# A helical minibinder for a universal stress protein

The target is a universal stress protein from Sphingomonadales, and the sequence used here may be a single domain of it.

Target sequence: MEGRQMYSSILVPIDLDEPSSWSKAVPAACALARCFAARLTLATVVEDSVATRQVQWSAIGYRKLVSTAKARLSSLGDDLIQDLPFETMVGTGSIGGGILTLAGQVEADLIVLSSHRPAMRDWLIGAHASRVVRHASQSVLVVRE

Starting binder, 66 residues: GLLDRIRAYYDEYMRDFLDYAADYMRKNDPNSEASQLHLLRKFHSYMRDFGDDARDEIEKYLRENQ

This is the structural model for those sequences.
Amino acid sequence: MEGRQMYSSILVPIDLDEPSSWSKAVPAACALARCFAARLTLATVVEDSVATRQVQWSAIGYRKLVSTAKARLSSLGDDLIQDLPFETMVGTGSIGGGILTLAGQVEADLIVLSSHRPAMRDWLIGAHASRVVRHASQSVLVVRE
Amino acid sequence: GLLDRIRAYYDEYMRDFLDYAADYMRKNDPNSEASQLHLLRKFHSYMRDFGDDARDEIEKYLRENQ
């Protein structure tokens, strides 16, 4: 009997500058996507900083920032994900807010995050992950390092 | 109360940023312009999410205490 899939759409937000944000989170998400035949979306958020706003007044500079992030994300996915289709998305705004917005856009029912913490605080999750957990309507899996 | 919760969020974000910055400065030259810009971008990101949490708490308080 075919039952309802536990997860059908998995979002994996990562920080392209921090390998620890994907080193365990992406393999975990891949295993779950295989297990449930779920769609897999890799995502990153380009921060809406003062420097980014100055580049944004140059439409070429902003588009390059976003397209560069998307290209890096695609390249990373190709390296890490050998046997599954995946999509890529780039969000903007605050990190936690951008993750939540992207999760809605892809209709994710699971968000897989890395809990990157310095060694002296291995039991704490990061503040951005904590905000996502508090505000997400979706299931959230926090993968510890 | 409300101010205590906002302070707790600030402490959480600031602690997380300072831990990140310490680790980053161990791995990178903290005096380079690229490193300084990177840390400023990260700081802004942490404070942006803190601001979102603080605003959410204030709006909730105002709705509940009209």
């Amino acid at each position: 009997m075919e039952g309802r899939q536990m997860y059908s759409s998995i979002l994996v937000p990562i920080d392209l500058d921090e390998p620890s944000s994907w080193s365990k989170a992406v393999p975990a998400a891949c295993a779950l996507a295989r297990c449930f035949a779920a769609r897999l979306t890799l995502a990153t958020v380009v921060e809406d900083s003062v420097a980014t706003r100055q580049v944004q007044w140059s439409a070429i500079g902003y588009r390059k920032l976003v397209s560069t992030a998307k290209a890096r994300l695609s390249s990373l996915g190709d390296d890490l994900i050998q046997d599954l289709p995946f999509e890529t998305m780039v969000g903007t705004g605050s990190i936690g807010g951008g993750i939540l917005t992207l999760a809605g856009q892809v209709e994710a029912d699971l968000i897989v995050l890395s809990s990157h913490r310095p060694a002296m605080r291995d039991w704490l999750i990061g503040a951005h992950a904590s905000r996502v957990v508090r505000h997400a309507s979706q299931s959230v899996l926090v993968v510890r390092e | 109360g409300l101010l205590d919760r906002i302070r707790a969020y600030y402490d959480e974000y600031m602690r997380d940023f300072l831990d990140y910055a310490a680790d980053y400065m161990r791995k990178n030259d903290p005096n380079s312009e690229a490193s300084q810009l990177h840390l400023l971008r990260k700081f802004h990101s942490y404070m942006r999410d803190f601001g979102d949490d603080a605003r959410d708490e204030i709006e909730k308080y105002l709705r509940e205490n009209q």

The site on the target spans a helix carrying Ala127, His128, Arg131, Arg134 and His135, a neighboring stretch from Ser94 to Gly96, and a strand residue, Glu47. Surrounding loops supply the acidic Asp15, Glu18 and Asp48 and the basic Arg117 and Arg121. The binder meets this surface with two helices.

All structures and binding outcomes here are computational estimates, and none has been measured. Each step edits the best design so far, called the parent sequence, and is compared with it.

## Contacts along both helices

The first step, Arg41Lys/Asp49Ser, ranks about level with the parent sequence. Both positions are on binder helix 2. Arg41 only grazes the target's Glu47, and lysine finds no lasting partner. Asp49 hydrogen-bonds to the target's Ser94, His128 and the backbone of Ile95 and Gly96, and lies against Arg131, whereas serine keeps only the bond to His128. The contacts do not explain why this loss costs so little. Neither edit is kept.

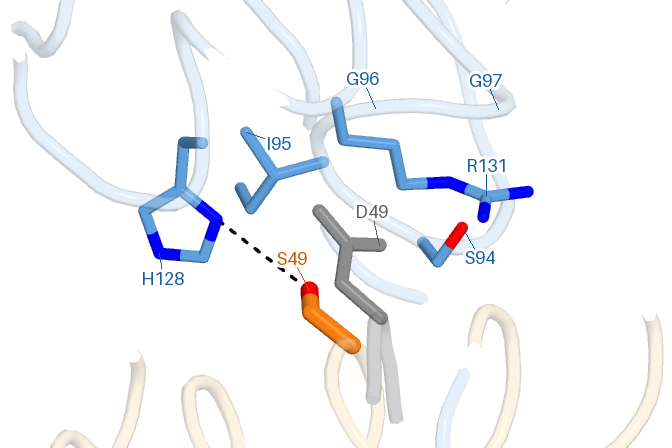
Asp49Ser beside the target's Ser94, Ile95, His128 and Arg131, with the old side chain gray, the new one orange and target residues blue. The close-ups each come from a single predicted structure, whose polar contacts are dashed; only those that persist from model to model count as bonds in the text.

Tyr9Glu/Lys42Pro comes out behind in the prediction. Tyr9, on binder helix 1, rests against the target's Arg134 and hydrogen-bonds to it, while Lys42, on helix 2, forms a salt bridge with the target's Asp15. The variant has no reliably modelled binding mode. Proline removes a charge and tends to disrupt helices, but its effect cannot be separated from the loss of the tyrosine.

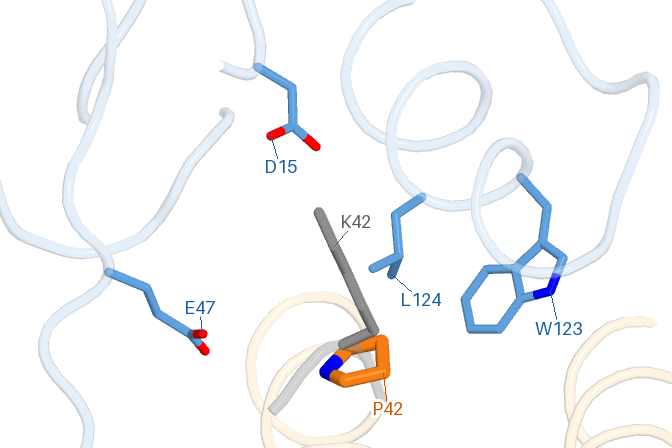
Lys42Pro with the target's Asp15, Glu47, Trp123 and Leu124.

Asp53Arg is predicted to destabilize the complex. The binder's Asp53, on helix 2, makes salt bridges with the target's Arg131 and Arg134 and a hydrogen bond with His135. With arginine there, the binder cannot be placed with confidence. The likely cause is that a positive side chain now faces a positive patch, turning attraction into repulsion.

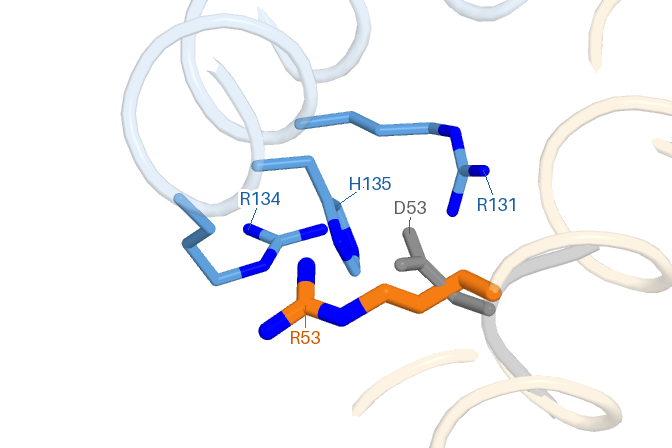
Asp53Arg, laid onto the parent's pose, with the target's Arg131, Arg134 and His135.

With Asp52Trp, the design ranks worse. Asp52, on binder helix 2, hydrogen-bonds to the target's Ser94, and the variant yields no dependable pose. Tryptophan lacks the carboxylate oxygens that can accept such a bond and needs far more room, so either polarity or size could be responsible.

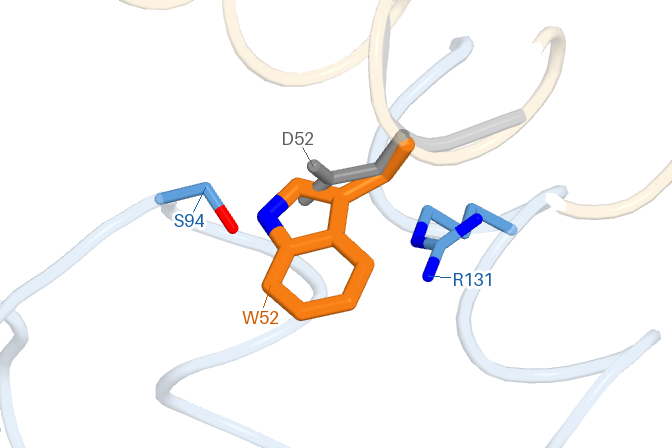
Asp52Trp, laid onto the parent's pose, with the target's Ser94 and Arg131.

His38Glu/Ser45Asp also falls behind the parent sequence in the prediction. On binder helix 2, His38 touches the target's Asp17 and Ser45 hydrogen-bonds to its Glu47. Each edit thus brings an acid close to an acid. Repulsion is plausible, but the variant's placement is uncertain and neither edit can be blamed individually.

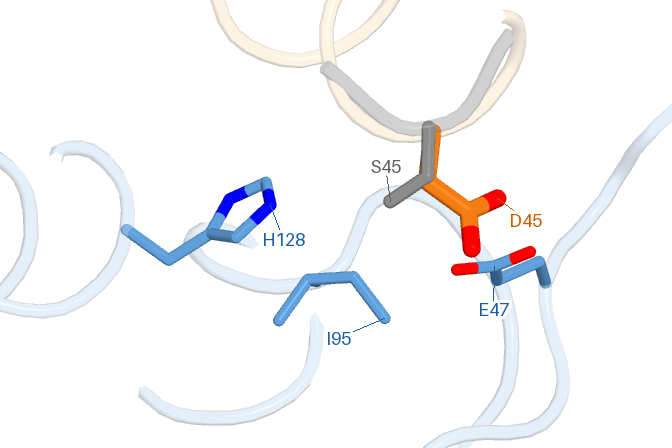
Ser45Asp, laid onto the parent's pose, with the target's Glu47, Ile95 and His128.

The prediction puts Asp53Asn/Asp56Tyr behind as well. Both aspartates, a turn apart on binder helix 2, form salt bridges with the target's Arg131, and Asp53 also pairs with Arg134. Their replacements are neutral, and no trustworthy pose emerges. This patch probably prefers negative charge, although the added bulk of tyrosine may contribute.

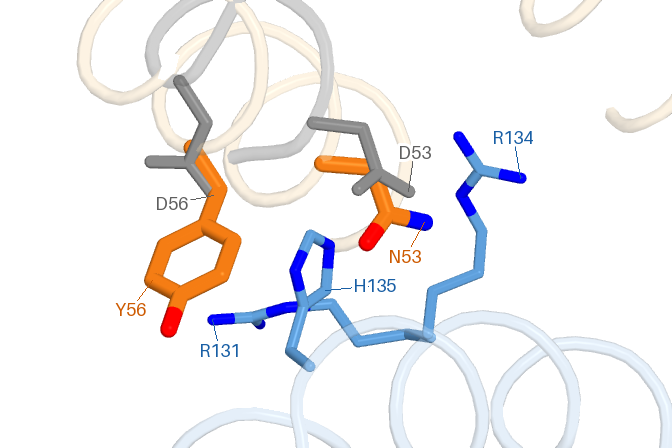
Asp53Asn/Asp56Tyr with the target's Arg131, Arg134 and His135.

Tyr13Gln ranks worse than the parent sequence. The ring of Tyr13, on binder helix 1, lies against the target's Ala127, and the glutamine variant's position on the target is unresolved. A broad aromatic face may cover the small nonpolar alanine better than a flexible amide can. The starting design remains the parent sequence.

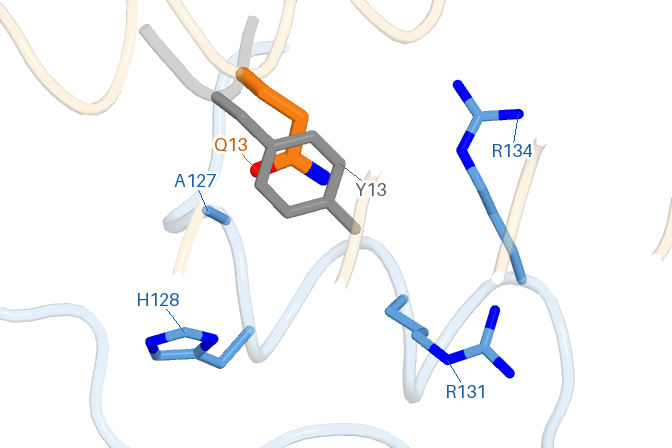
Tyr13Gln with the target's Ala127, His128, Arg131 and Arg134.

## The target helix around Arg134

Asp53Glu comes out ahead in the prediction. Glutamate keeps the charge and adds a methylene group. It retains the salt bridge with the target's Arg134 and the hydrogen bond with His135, and now also rests against that histidine. It still touches Arg131, though without the salt bridge. Elsewhere, the binder's Tyr9 loses its hydrogen bond to Arg134, and its His44 shifts from the target's Ser49 to Val50. The longer reach may seat the acid better along this helix. Glu53 enters the parent sequence.

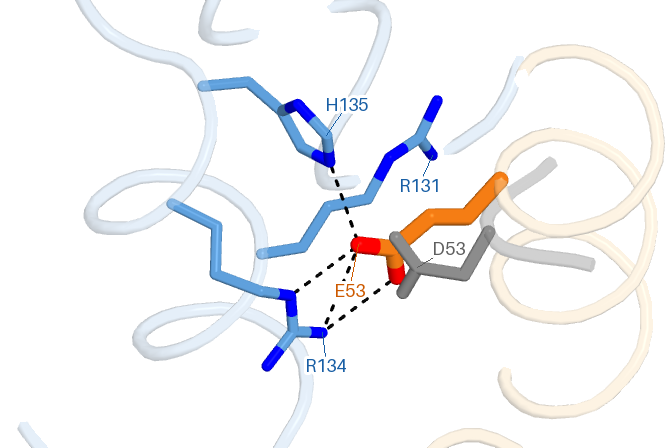
Asp53Glu with the target's Arg131, Arg134 and His135.

Glu12Asp leaves the ranking essentially unchanged. In the parent sequence, Glu12 on binder helix 1 touches the target's Ala127, hydrogen-bonds to Ser130 and forms a salt bridge with Arg134. The shorter aspartate loses the Ser130 bond but keeps the rest, which suggests that this bond contributes little. Glu12 stays.

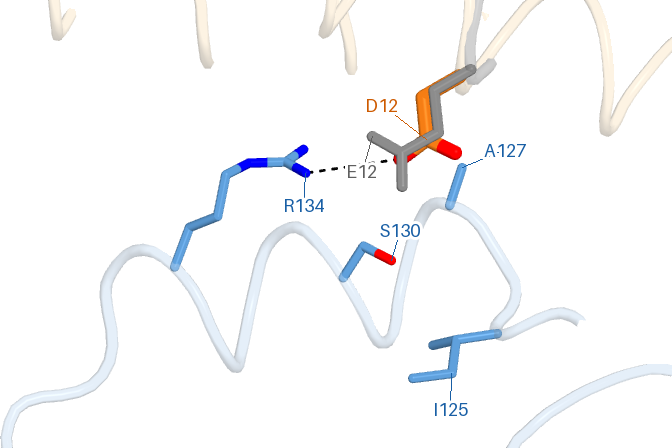
Glu12Asp with the target's Ala127, Ser130 and Arg134.

Glu12Met/Arg41Trp is another tie in the prediction. The binder's Met12 keeps the contact with the target's Ala127 but gives up the polar links to Ser130 and Arg134. Its Trp41 just brushes the target's Glu47, where Arg41 has no steady partner. Meanwhile, the binder's Glu53 gains a salt bridge with the target's Arg131, and its Ser45 loses the bond to Glu47. Position 12 seems not to require a charge, though gains and losses could be cancelling. The pair is not carried forward.

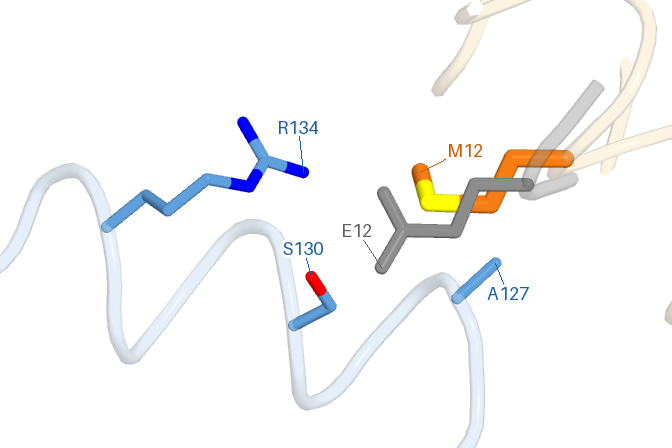
Glu12Met with the target's Ala127, Ser130 and Arg134.

## The target's backbone and basic side chains

Asp49Phe ranks far worse. The binder's Asp49 sits among the target's Ser94, Ile95 and His128, hydrogen-bonding to His128 and the backbone of Ile95 and Gly96, and forming a salt bridge with Arg131. The phenylalanine variant has no credible pose. Since serine is tolerated here alongside Arg41Lys, lost charge alone is an unlikely explanation. More probably, a large nonpolar ring does not fit this tight polar spot.

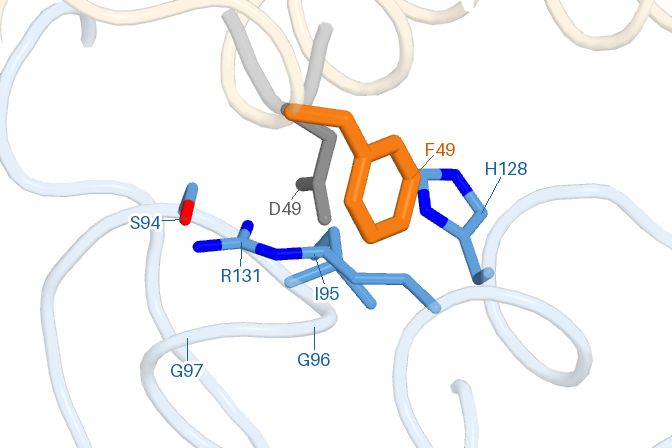
Asp49Phe, laid onto the parent's pose, with the target's Ser94, Ile95, Gly96, His128 and Arg131.

Asp16Glu is predicted to destabilize the complex severely. Asp16, on binder helix 1, forms a salt bridge with the target's Arg117, nestles against Gly126 and Ala127, and hydrogen-bonds to the Ala127 backbone. Glutamate has the same charge, yet the modelled arrangement becomes unreliable. A backbone partner has little freedom to move, so the extra length that suits binder position 53 may overshoot here.

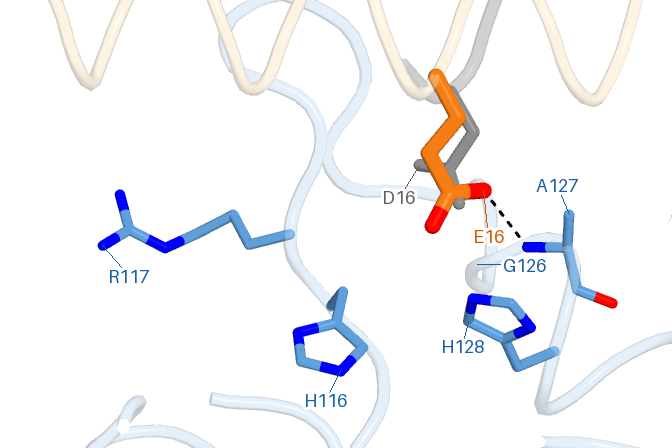
Asp16Glu with the target's Arg117, Gly126 and Ala127.

Glu12Trp/Ser45Arg comes out behind in the prediction. The binder's Trp12 lies against the target's Ala127 and Ser130, without glutamate's hydrogen bond or its salt bridge to Arg134. The binder's Arg45 trades serine's bond to the target's Glu47 for one to the backbone of Val45, and touches Glu47 and Ile95 without forming a salt bridge. Methionine loses the same polar links at position 12 in a variant that ties, so the bulk of either new residue is a more likely cause.

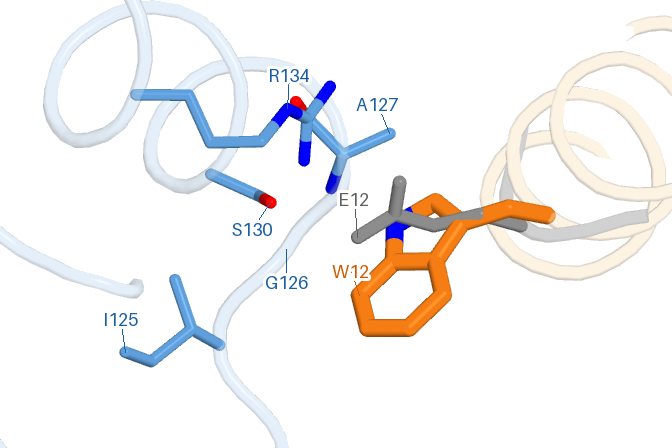
Glu12Trp with the target's Ala127, Ser130 and Arg134.

With Asp56Asn, the design ranks much worse, and its placement is no longer dependable. In the parent sequence the binder's Asp56 makes only slight contact with the target's Arg131, so direct contacts do not account for a drop this large. Asparagine has nearly the same shape but no charge, which points to longer-range attraction to the target's arginines as a possible factor.

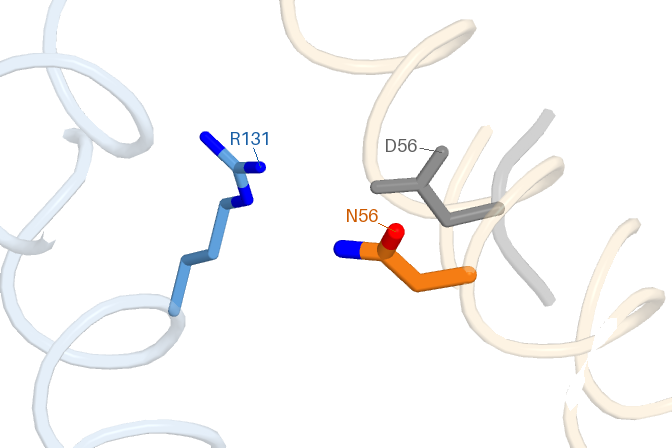
Asp56Asn with the target's Arg131.

Glu53Gln falls far behind in the prediction. Glutamine matches the reach of the binder's Glu53 and can still form hydrogen bonds, but it cannot make the salt bridge with the target's Arg134. No convincing pose is found. Together with the arginine and asparagine variants, this suggests that position 53 needs a negative charge first, with length as a refinement. The parent sequence still differs from the start only by Asp53Glu.

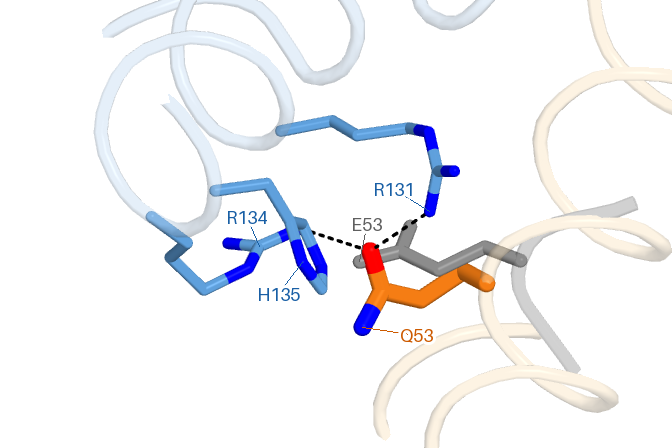
Glu53Gln with the target's Arg131, Arg134 and His135.

## Helix 2 facing the target's Glu47 and His128

Ser45Glu/Arg48His is predicted to stabilize the complex. The binder's Arg48 has a salt bridge with the target's Asp48 and touches Ser94. Histidine gives up that bridge, but hydrogen-bonds to the target's Glu47 and lies against Glu47, Ser49 and Ser94. The binder's Glu45 loses serine's bond to Glu47 and only skims the target's Glu47, Ile95 and His128. Nearby, the binder's His44 moves from the target's Val50 to Ser49 and Ala51. A ring at position 48 may fit this surface better, but the gain belongs to the pair, and both edits are kept.

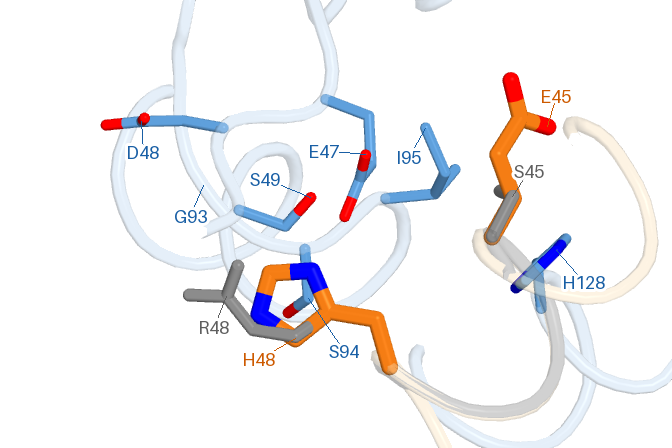
Ser45Glu/Arg48His with the target's Glu47, Asp48, Ser49, Ser94, Ile95 and His128.

Tyr46Ser ranks far below the new parent sequence. Tyr46, on binder helix 2, leans against the target's His128. Serine is probably too short to fill that space, and the variant cannot be positioned reliably. The size of the drop suggests that the ring matters greatly, perhaps also in bracing the binder's own helices.

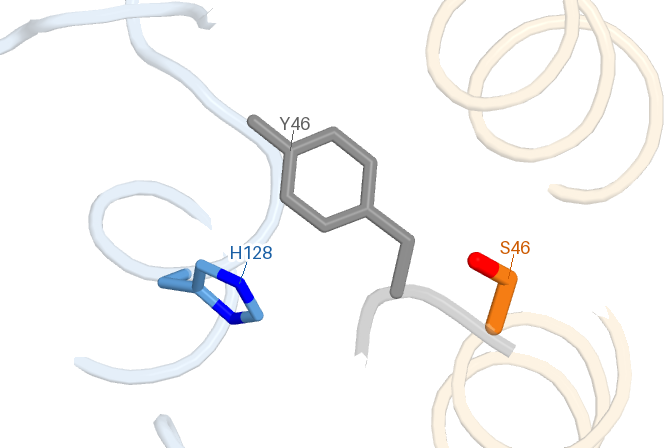
Tyr46Ser with the target's His128.

His48Tyr ranks better. The binder's Tyr48 keeps histidine's contacts with the target's Glu47, Ser49 and Ser94, extends to Asp48, and hydrogen-bonds to Asp48 in place of Glu47. Elsewhere, the binder's Tyr20 gains contact with the target's Glu18, while its His44 leaves the target's Ser49 and Ala51. The larger ring plausibly covers more of these loops while still offering a polar group to an acidic partner. Tyr48 joins the parent sequence.

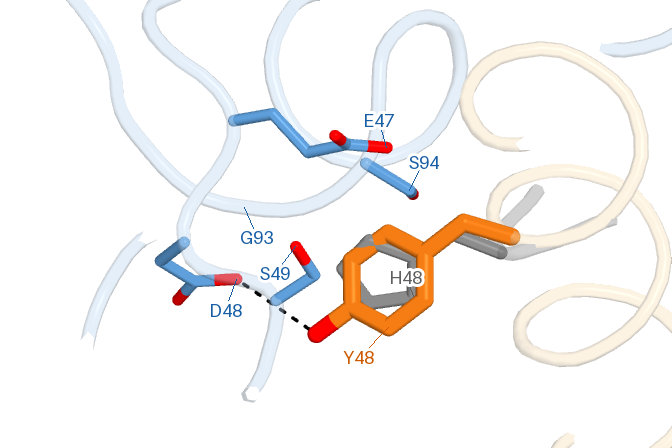
His48Tyr with the target's Glu47, Asp48, Ser49 and Ser94.

Tyr46Lys comes out far behind in the prediction. The binder's Tyr46 now rests against both Ala127 and His128 of the target, and the lysine variant has no well-defined binding mode. Lysine is long but lacks a flat face, and it adds positive charge near a basic region. Because neutral serine also ranks far worse, loss of the ring is the simplest shared explanation. Tyr46 stays.

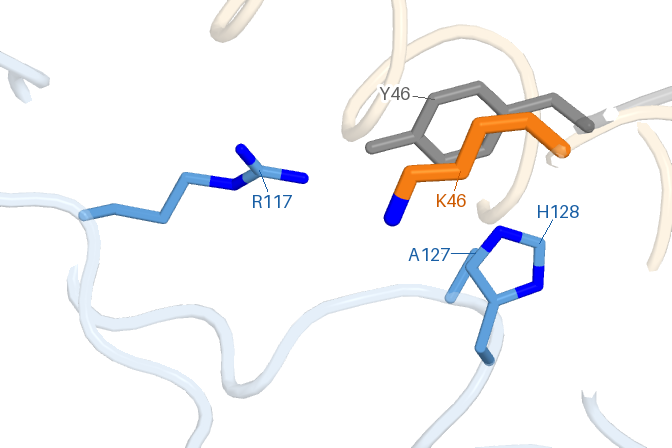
Tyr46Lys, laid onto the parent's pose, with the target's Arg117, Ala127 and His128.

## What the target asks of a binder

The best design overall carries Ser45Glu/Arg48Tyr/Asp53Glu. It ranks far better than the start, and its interface is predicted with confidence.

Final sequence: GLLDRIRAYYDEYMRDFLDYAADYMRKNDPNSEASQLHLLRKFHEYMYDFGDEARDEIEKYLRENQ

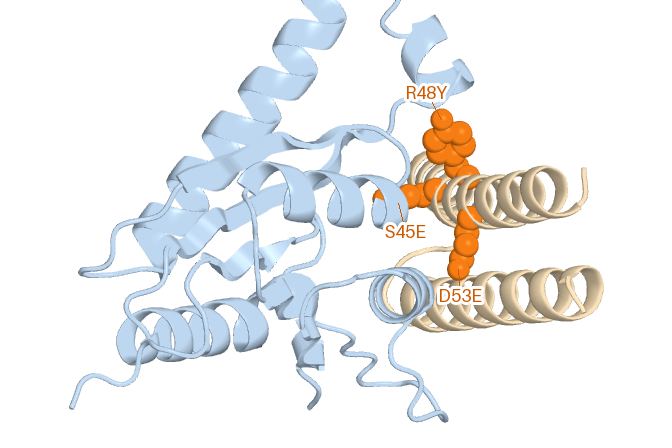
The whole final complex, with the target pale blue, the binder pale orange and the side chains that differ from the start as orange spheres.

The predictions favor acidic binder residues facing the target's arginines, with length matched to the location. Binder position 53 does best with glutamate, reaching the target's Arg134 and His135. Position 16 prefers the shorter aspartate, held between the target's Arg117 and the Ala127 backbone. Aspartates at binder positions 52 and 56 are worth keeping, and both pair with the target's Arg131 in the final model. Position 49 appears to need a small polar side chain, with aspartate making the fuller set of contacts.

They also favor tyrosines at binder positions 13 and 46, covering the target's Ala127 and His128, and at position 48, spanning the target's Glu47 to Ser49 and Ser94. Binder positions 12 and 41 look more permissive. Glu45 is supported only as part of a pair, and it lies near the like-charged Asp15 of the target, so its own value is uncertain.

The changes to avoid, according to the predictions, are neutralizing binder position 53 or 56, reversing the charge at 53, lengthening Asp16, placing bulky rings at 49 or 52, and removing the rings at 13 or 46.